# Reading a minibinder's interface with a lipocalin-like protein

The target is a lipocalin-like domain-containing protein from Bacteroidota: MKKIKALMVAFVMAGMTITSCSSDDSGAAPEITGKWNQTKTVVKIGNQSVTQKYTDNTDGCTKNYIEFAAANVYNDVVYFKQGGNCQESAAEPGTWSKVDKTLTITNGGQLSGIYEVSKLSGSALELKTQNNDGGINSTTTIYFSKAK

The starting binder has 66 residues: QPLSFKDQRKLMIMIILLLRKIQKKLKKTKKKRRRKKILKKIKALIERIAKPFGFDFEIDIGDDDN

Co-folded model of the target and the binder:
């Protein structure tokens, strides 16, 4: 577990420096709390990329969202039309934790995993992860806007 | 959405790898300007074909100035 220990030490030192300048509205994880709508996903290999623009619920239902709630609760809520009516489908709640720029989502379905928070503002969130699929290294960035 | 996040990522990777193969073949036979024009058309075709299946792709091939 040598790589994990080195990563934890580096993260703690960076977190101590950065968090001294952060808002403390939500305590340890300011501004990430709340509801977020996915807007696009970018997969990059070297200089080349493909972006999937996220257009959900074109049939008039409200947008799907993920939520980083109080007490580290993670929610994933989907809306779909059934018989002319919009229905809400909420996945079983998961948990989230954020230490400096490292976000971990546990039992969060499709988005479960460990991410770098590469952007966080009052209106924008970017989650970045590295992947190896069949020996091919890629970077995935998931883009969100703050839900209303 | 019918595809899982992992399957969507694999499809997007496959598109990049396909375009890399085409770019490599074009470098053997076409000048840079002609090569870029052909790749732009192939990119547009992939984007157009994907859209009815619910994939709103935007592809960045990168600039290969060699």
């Amino acid at each position: 577990m040598k790589k994990i220990k080195a990563l934890m030490v580096a993260f703690v030192m960076a977190g101590m420096t950065i968090t001294s300048c952060s808002s403390d509205d939500s305590g340890a994880a300011p501004e990430i709390t709340g509801k977020w709508n996915q807007t696009k996903t970018v997969v990059k290999i070297g200089n080349q990329s493909v972006t999937q623009k996220y257009t959900d619920n074109t049939d008039g239902c409200t947008k799907n969202y993920i939520e980083f709630a109080a007490a580290n609760v993670y929610n994933d809520v989907v809306y779909f039309k059934q018989g002319g009516n919009c229905q809400e489908s909420a996945a079983e709640p998961g948990t989230w934790s954020k230490v400096d720029k490292t976000l971990t989502i546990t039992n969060g379905g499709q988005l479960s995993g460990i991410y770098e928070v590469s952007k966080l503002s009052g209106s924008a969130l970017e989650l970045k992860t590295q992947n190896n699929d069949g020996g091919i290294n890629s970077t995935t960035t998931i883009y969100f806007s703050k839900a209303k | 959405q019918p595809l899982s996040f992992k399957d969507q990522r694999k499809l997007m990777i496959m598109i990049i790898l396909l375009l890399r193969k085409i770019q490599k073949k074009l470098k053997k036979t076409k000048k840079k300007r002609r090569r870029k024009k052909i790749l732009k058309k192939i990119k547009a075709l992939i984007e157009r074909i994907a859209k009815p299946f619910g994939f709103d792709f935007e592809i960045d091939i990168g600039d290969d100035d060699n």

The site centers on target strand residues Val43, Ile45 and Gln48 to Lys53, flanked by Ile136, Thr140, Ile142 and a loop bearing Gln110 and Leu111. The binder lays its first helix across this surface, while its residues 56 to 60 pair with the target's strand through backbone hydrogen bonds.

All structures and effects on binding here come from a prediction model, and none has been measured. Each mutant is compared with the parent sequence, the best design up to that point. Edited residues always belong to the binder.

## 1. What do Arg20 to Ser and Ile59 to Thr do?

Predicted binding is weaker. Ser20 still hydrogen-bonds to the target's Gln48 but gives up arginine's hold on Ile45, including a bond to its backbone. Thr59 still meets the target's Val50, with less nonpolar surface. Either edit could be responsible, and neither is kept.

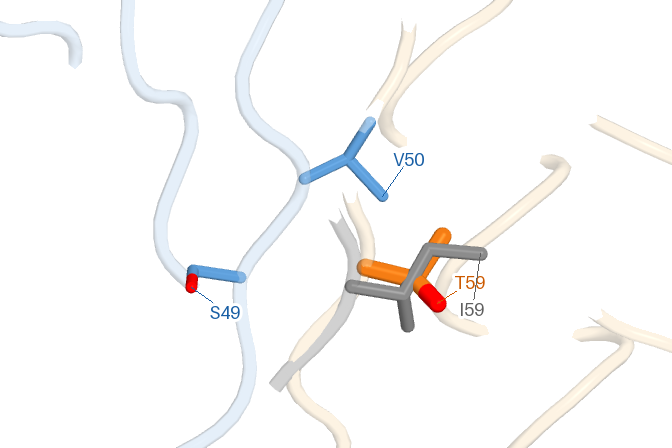
Ile59 to Thr beside Ser49 and Val50, with the old side chain gray, the new one orange and target residues blue. Each close-up shows one of several predicted models, with close polar atoms joined by dashes; the text goes by what most predictions agree on, which may be fewer bonds.

## 2. How does a mutant with Ile13 to Leu and Phe55 to Arg fare?

Its predicted binding is much weaker, so the parent sequence stays. Leu13 retains the target's Ile45 and Asp133 but loses Ser138, and the binder's pose shifts. Position 55 only grazes the target's Gln52 either way, although replacing an aromatic ring with a charge might disturb the binder's fold.

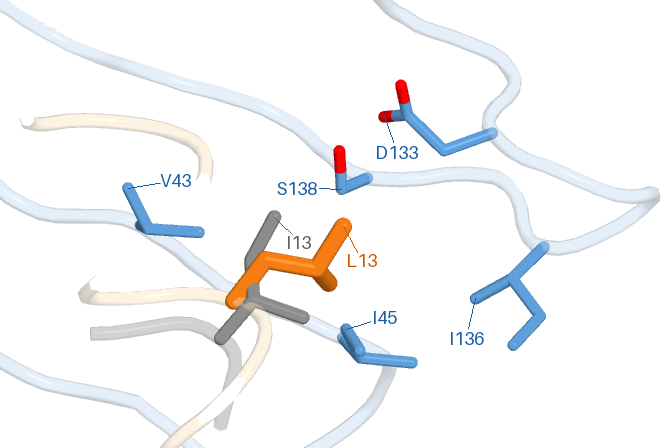
Ile13 to Leu near the target's Ile45, Asp133 and Ser138.

## 3. What follows from Gln1 to Ser and Ile16 to Thr?

Predicted binding becomes far weaker, and both edits are dropped. Ile16 spans the target's Ile45, Gln48, Ser49 and Val50, whereas the smaller, polar threonine reaches only Ile45 and Gln48. Gln1 has just a faint contact to lose, making position 16 the likelier cause.

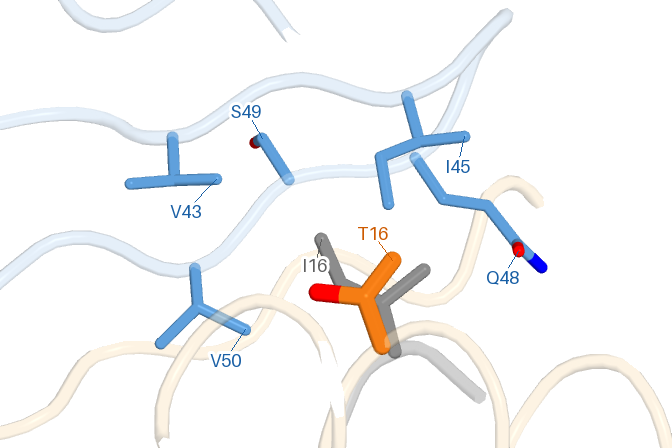
Ile16 to Thr among the target's Ile45, Gln48, Ser49 and Val50.

## 4. What happens with Lys43 to Ile and Asp64 to Glu?

Predicted binding is stronger, and this mutant becomes the parent sequence. Neither position steadily touches the target before or after, and the salt bridge from binder Glu58 to target Lys53 actually disappears. The contacts do not explain the gain.

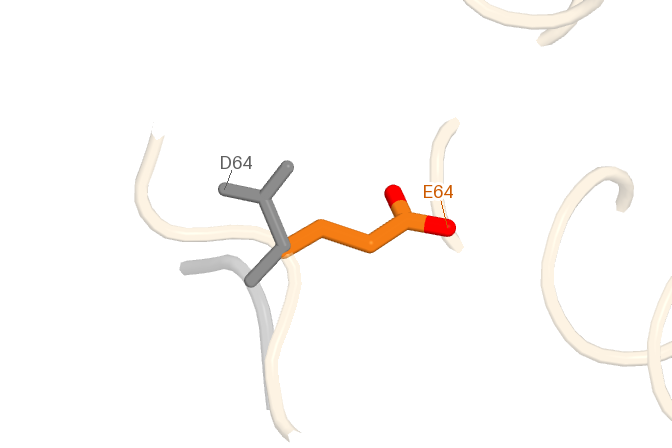
Asp64 to Glu, with no target residue close enough to show.

## 5. What is the effect of Ile15 to Leu and Ile61 to Thr?

The pair gives weaker predicted binding and is discarded. Leu15 still rests on the target's Val50, and Thr61 keeps the backbone hydrogen bond to Gln48. A salt bridge from binder Asp56 to target Lys53 is lost, but no cause is clear.

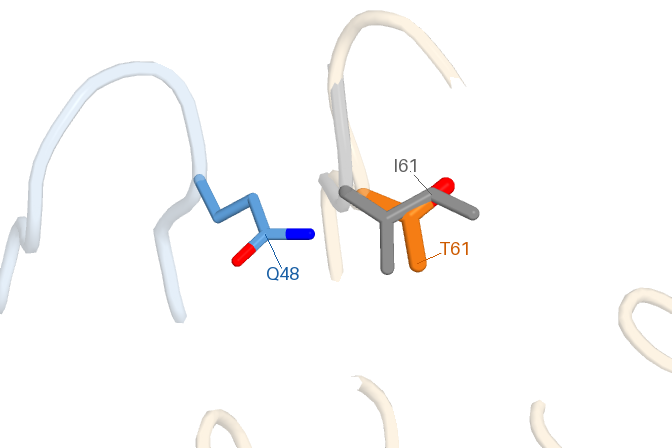
Ile61 to Thr beside the target's Gln48.

## 6. How do Ile13 to Val and Gly62 to Pro affect binding?

They make predicted binding stronger, and both carry forward. The shorter Val13 only brushes the target, while binder Ile16 gains contact with target Val43, perhaps because the helix sits differently. Pro62 nestles against the target's Asn47 and Gln48, which glycine merely skims, and its ring may stiffen the loop. Either edit could supply the benefit.

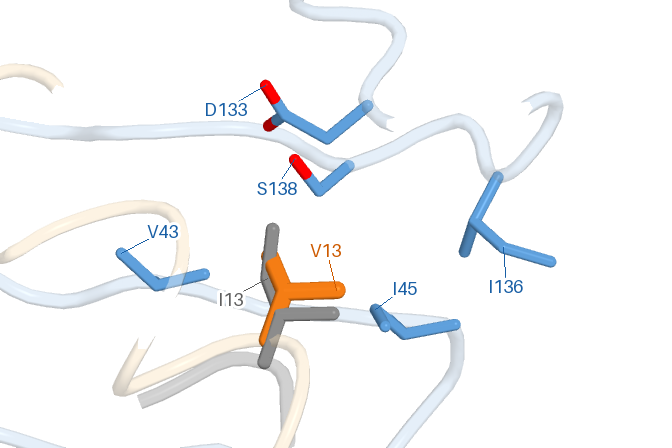
Ile13 to Val near the target's Val43, Ile45, Asp133, Ile136 and Ser138.

## 7. What comes of Met12 to Gln and Glu58 to Arg?

Binding is predicted to be weaker, so neither stays. Gln12 forms hydrogen bonds to the target's backbone at Thr41 and Val50, but loses methionine's contact with Thr51 and Gln52 and sets a polar group against Val43 and Val50. Arg58 preserves the strand pairing while bringing positive charge near the target's Lys40. Both are plausible costs.

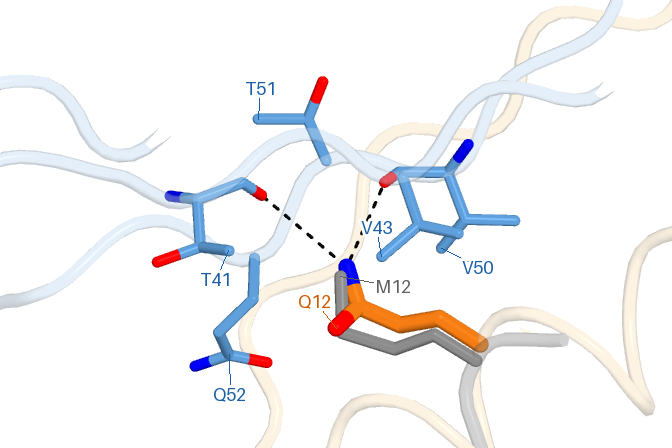
Met12 to Gln among the target's Thr41, Val43, Val50, Thr51 and Gln52.

## 8. What do Arg9 to Ile and Ile61 to Met change?

Stronger predicted binding makes this the new parent sequence. Position 9 trades contact with the target's Asn131 and a salt bridge to Asp133 for packing against Val43 and Thr140. Burying nonpolar surface may be worth more here than an exposed charge pair. Met61 lies against the target's Gln48 as isoleucine does, while binder Pro62 and Asp63 gain backbone hydrogen bonds to Gln48 and Asn47, respectively. The credit cannot be divided.

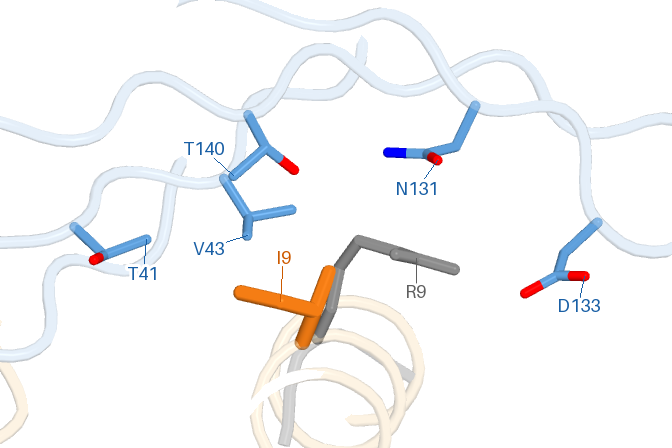
Arg9 to Ile near the target's Val43, Asn131, Asp133 and Thr140.

## 9. Where do Phe55 to Leu and Asp60 to Asn lead?

Predicted binding is about the same, and the parent sequence is retained. Position 55 remains marginal to the interface. Asn60 pairs with the target's Ser49 just as aspartate does, through backbone atoms that both residues share.

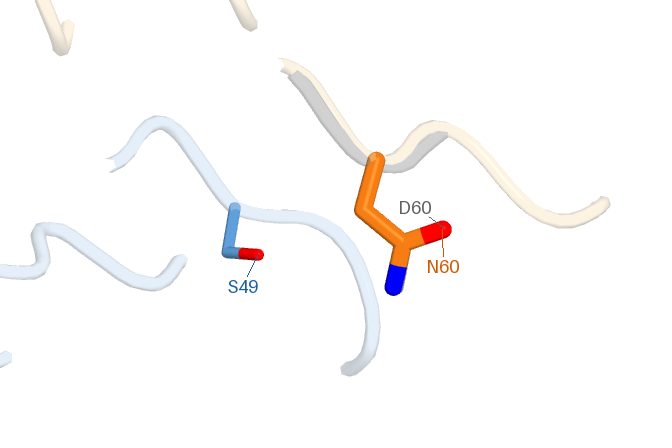
Asp60 to Asn beside the target's Ser49.

## 10. What results from Phe5 to Leu and Met61 to Thr?

This mutant has much weaker predicted binding and is set aside. Leu5 keeps the target's Ile142 and finds Tyr115, but loses Thr41, Gln110 and Leu111. Thr61 still touches the target's Gln48, yet the neighboring backbone bonds to Asn47 and Gln48 vanish. Both ends of the interface appear to loosen.

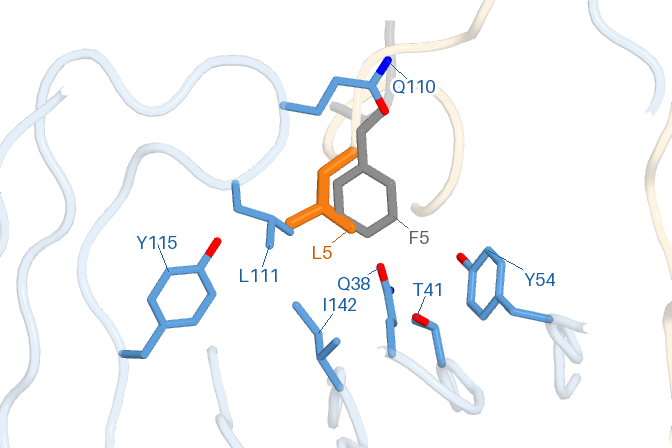
Phe5 to Leu near the target's Thr41, Gln110, Leu111, Tyr115 and Ile142.

## 11. How does the binder respond to Phe5 to Ile and Lys6 to Tyr?

Predicted binding hardly changes, and the edits are not adopted. Ile5 loses the target's Thr41 but holds Leu111, Ile142 and a backbone bond to Gln110. Tyr6 lightly touches the target's Asn131, where lysine has no steady contact. An aromatic ring at position 5 thus seems dispensable, at least alongside Tyr6.

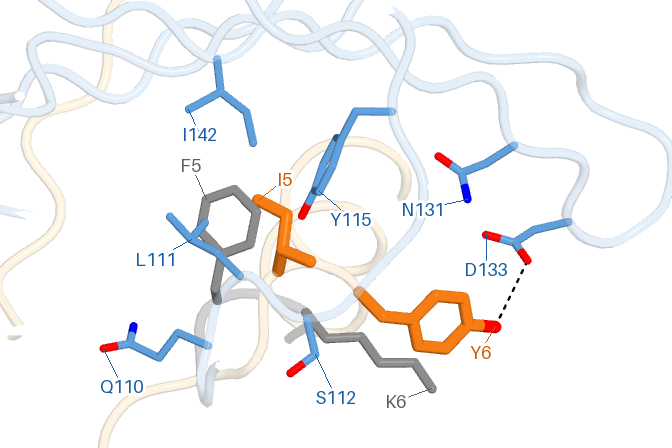
Phe5 to Ile and Lys6 to Tyr near the target's Gln110, Leu111, Asn131 and Ile142.

## 12. What do Ile16 to Phe and Glu58 to Gln bring?

They bring far weaker predicted binding, leaving the parent sequence in place. Phe16 adds the target's Lys44 to isoleucine's contacts, but binder Ile15 loses Val50, Leu17 loses Ile45, and Arg20 loses its bond to Ile45's backbone. The bulky ring may wedge the helix away. Gln58 preserves the strand pairing and touches the target's Lys53, so it looks less suspect.

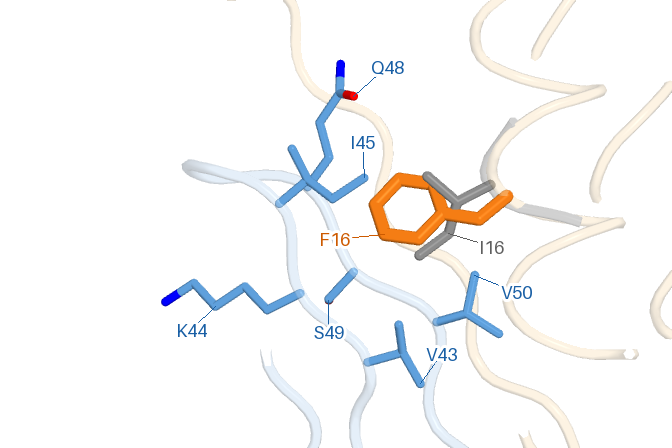
Ile16 to Phe near the target's Val43, Lys44, Ile45 and Val50, with the old binder laid onto the new pose.

## 13. What happens with Lys6 to Pro and Gly54 to Pro?

Binding is predicted to be much weaker, and both are rejected. Neither position makes a firm target contact, but binder Asp56 loses its backbone bond to target Gln52 and its packing against Lys53. Proline restricts the backbone and lacks an amide hydrogen, so it could strain the helix at 6 or the loop at 54. The salt bridge from binder Glu58 to Lys53 returns without rescuing the mutant.

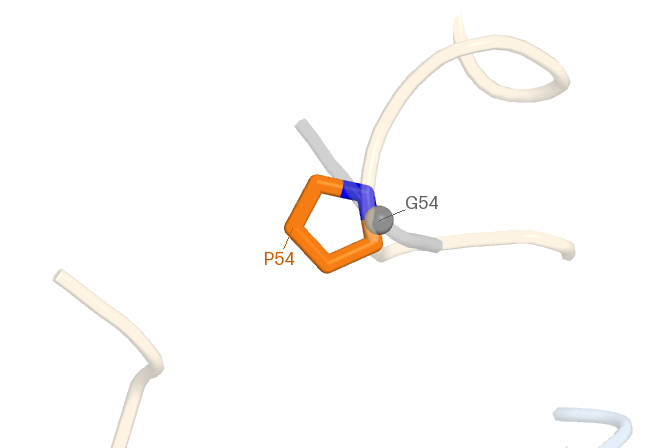
Gly54 to Pro, with no target residue close enough to show.

## 14. How do Ile16 to Thr and Glu64 to Asp play out?

Predicted binding is weaker, so neither carries forward. Of isoleucine's target partners, from Val43 to Val50, Thr16 keeps only Ile45. Asp64 loses a light touch on the target's Asn47 and Gln48. The echo of mutant 3 suggests that threonine underfills position 16, though it is never tested alone.

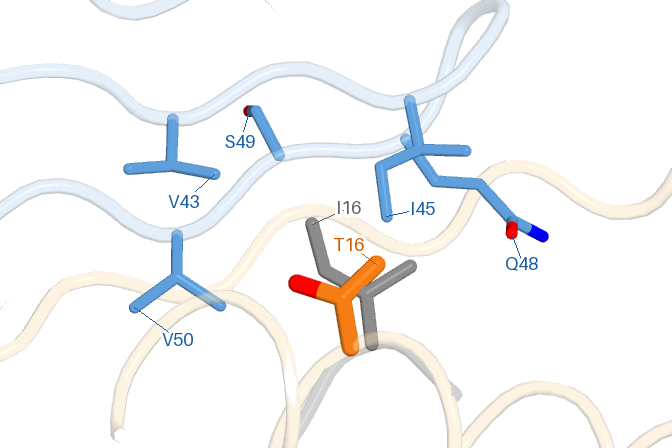
Ile16 to Thr among the target's Val43, Ile45, Gln48, Ser49 and Val50.

## 15. What is the effect of Val13 to Leu and Met61 to Leu?

Weaker predicted binding rules this pair out. Leu13 presses on the target's Val43 and Ile45, which valine only skims, but binder Arg20 loses its bond to Ile45's backbone. Together with mutant 2, this hints that leucine fits poorly here. Leu61 still meets the target's Gln48, while binder Asp63 lets go of Asn47.

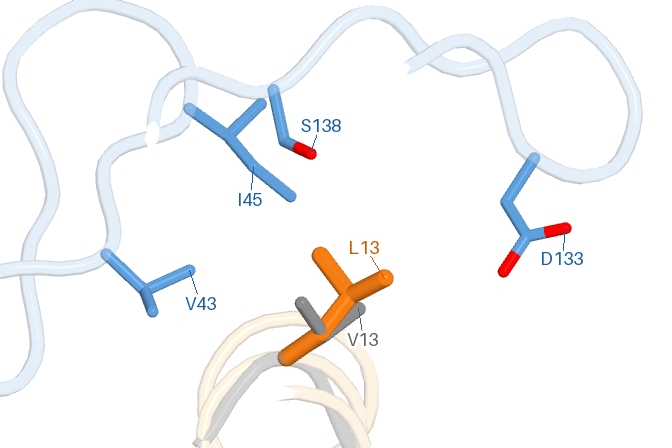
Val13 to Leu near the target's Val43, Ile45, Asp133 and Ser138.

## 16. What follows from Phe5 to Met and Arg20 to Leu?

The mutant is predicted to bind more weakly and is not kept. Of phenylalanine's target partners, Met5 retains only Ile142. Leu20 touches the target's Gln48, but its hydrocarbon side chain cannot replace arginine's hydrogen bonds to Gln48 and the Ile45 backbone. Either loss could matter.

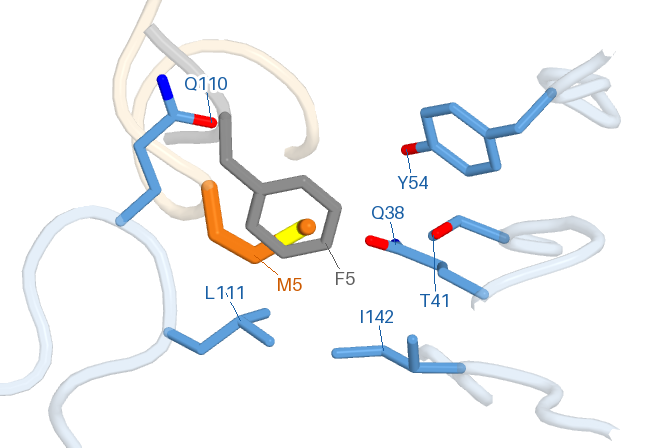
Phe5 to Met near the target's Thr41, Gln110, Leu111 and Ile142.

## 17. What do Phe5 to Trp and Pro62 to Asp do?

Predicted binding turns weaker, and the parent sequence stands. Trp5 keeps all of phenylalanine's contacts and adds the target's Gln38. Asp62, however, loses proline's packing against the target's Asn47 and Gln48, and the loop's backbone bonds to both disappear. That points toward position 62 without clearing tryptophan.

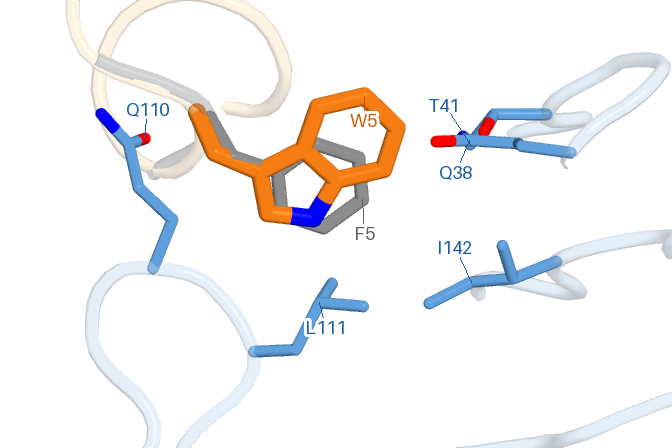
Phe5 to Trp near the target's Gln38, Thr41, Gln110, Leu111 and Ile142, with the old binder laid onto the new pose.

## 18. How does a mutant with Arg20 to Met and Met61 to Glu fare?

Predicted binding is far weaker, and both edits are dropped. Met20 lies against the target's Ile45 but makes none of arginine's hydrogen bonds. The charged Glu61 scarcely reaches the target's Gln48, and binder Pro62 and Asp63 lose their backbone bonds. Both edits probably loosen the grip on the same target turn.

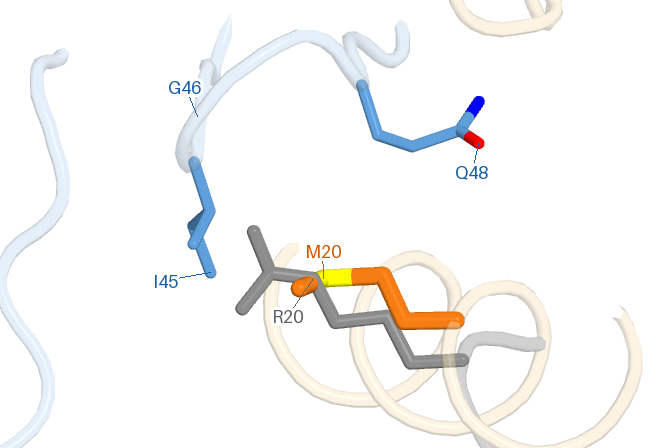
Arg20 to Met beside the target's Ile45, Gly46 and Gln48.

## 19. What comes of Lys10 to Gly and Asp56 to Arg?

Predicted binding is essentially unchanged, so the parent sequence remains. Position 10 has no steady target contact either way. Arg56 keeps the backbone bonds to the target's Gln52 and Lys53. Its positive charge lies near Lys53, but a renewed salt bridge from binder Glu58 to that lysine may offset the repulsion.

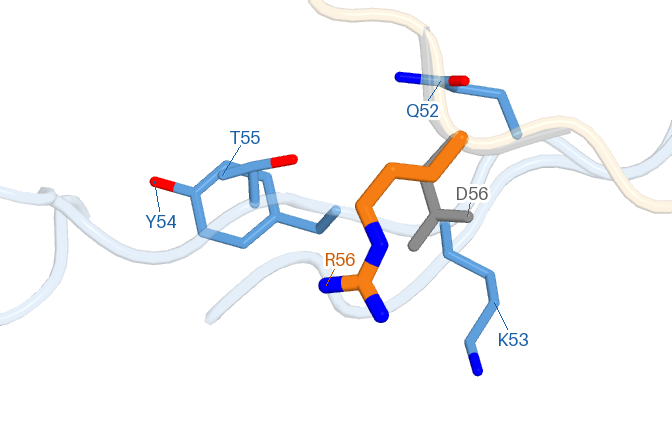
Asp56 to Arg beside the target's Gln52, Lys53, Tyr54 and Thr55.

## What this target wants from a binder

The best design is mutant 8, with a confidently modelled interface and far stronger predicted binding than the start. It carries Arg9 to Ile, Ile13 to Val, Lys43 to Ile, Ile61 to Met, Gly62 to Pro and Asp64 to Glu.

Its sequence is: QPLSFKDQIKLMVMIILLLRKIQKKLKKTKKKRRRKKILKKIIALIERIAKPFGFDFEIDMPDEDN

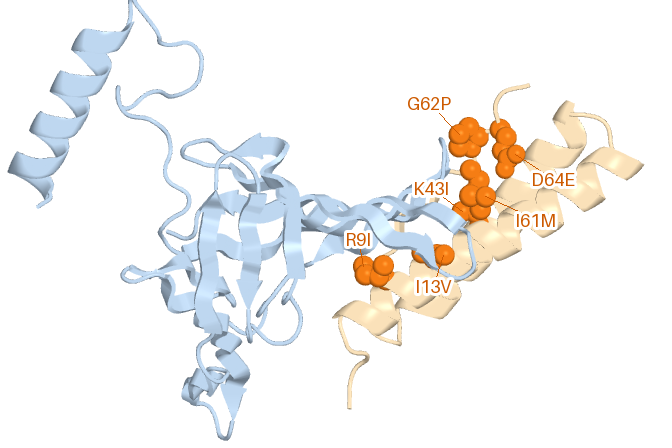
The final complex, with the target pale blue, the binder pale orange and side chains that differ from the start as orange spheres.

Because the edits come in pairs, single-position preferences are inferences. The predictions favor a nonpolar, closely fitted helix face over the target's Val43, Ile45 and Val50: isoleucine at binder positions 9 and 16, methionine at 12 and a small valine at 13. Position 5 suits a hydrophobic residue that reaches the target's Gln110, Leu111 and Ile142, as Phe and Ile do.

They also favor holding the target's Ile45 to Gln48 turn, with binder Arg20 donating hydrogen bonds and Met61 and Pro62 packing alongside. Binder residues 56 to 60 pair with the target through their backbone, and the side chains at 56 and 60 appear tolerant. Salt bridges to the target's Lys53 and Asp133 seem optional.

The predictions argue against threonine or phenylalanine at 16, leucine at 13, polar residues at 12 or 61, replacing Arg20 or Pro62, and placing prolines at 6 and 54 together.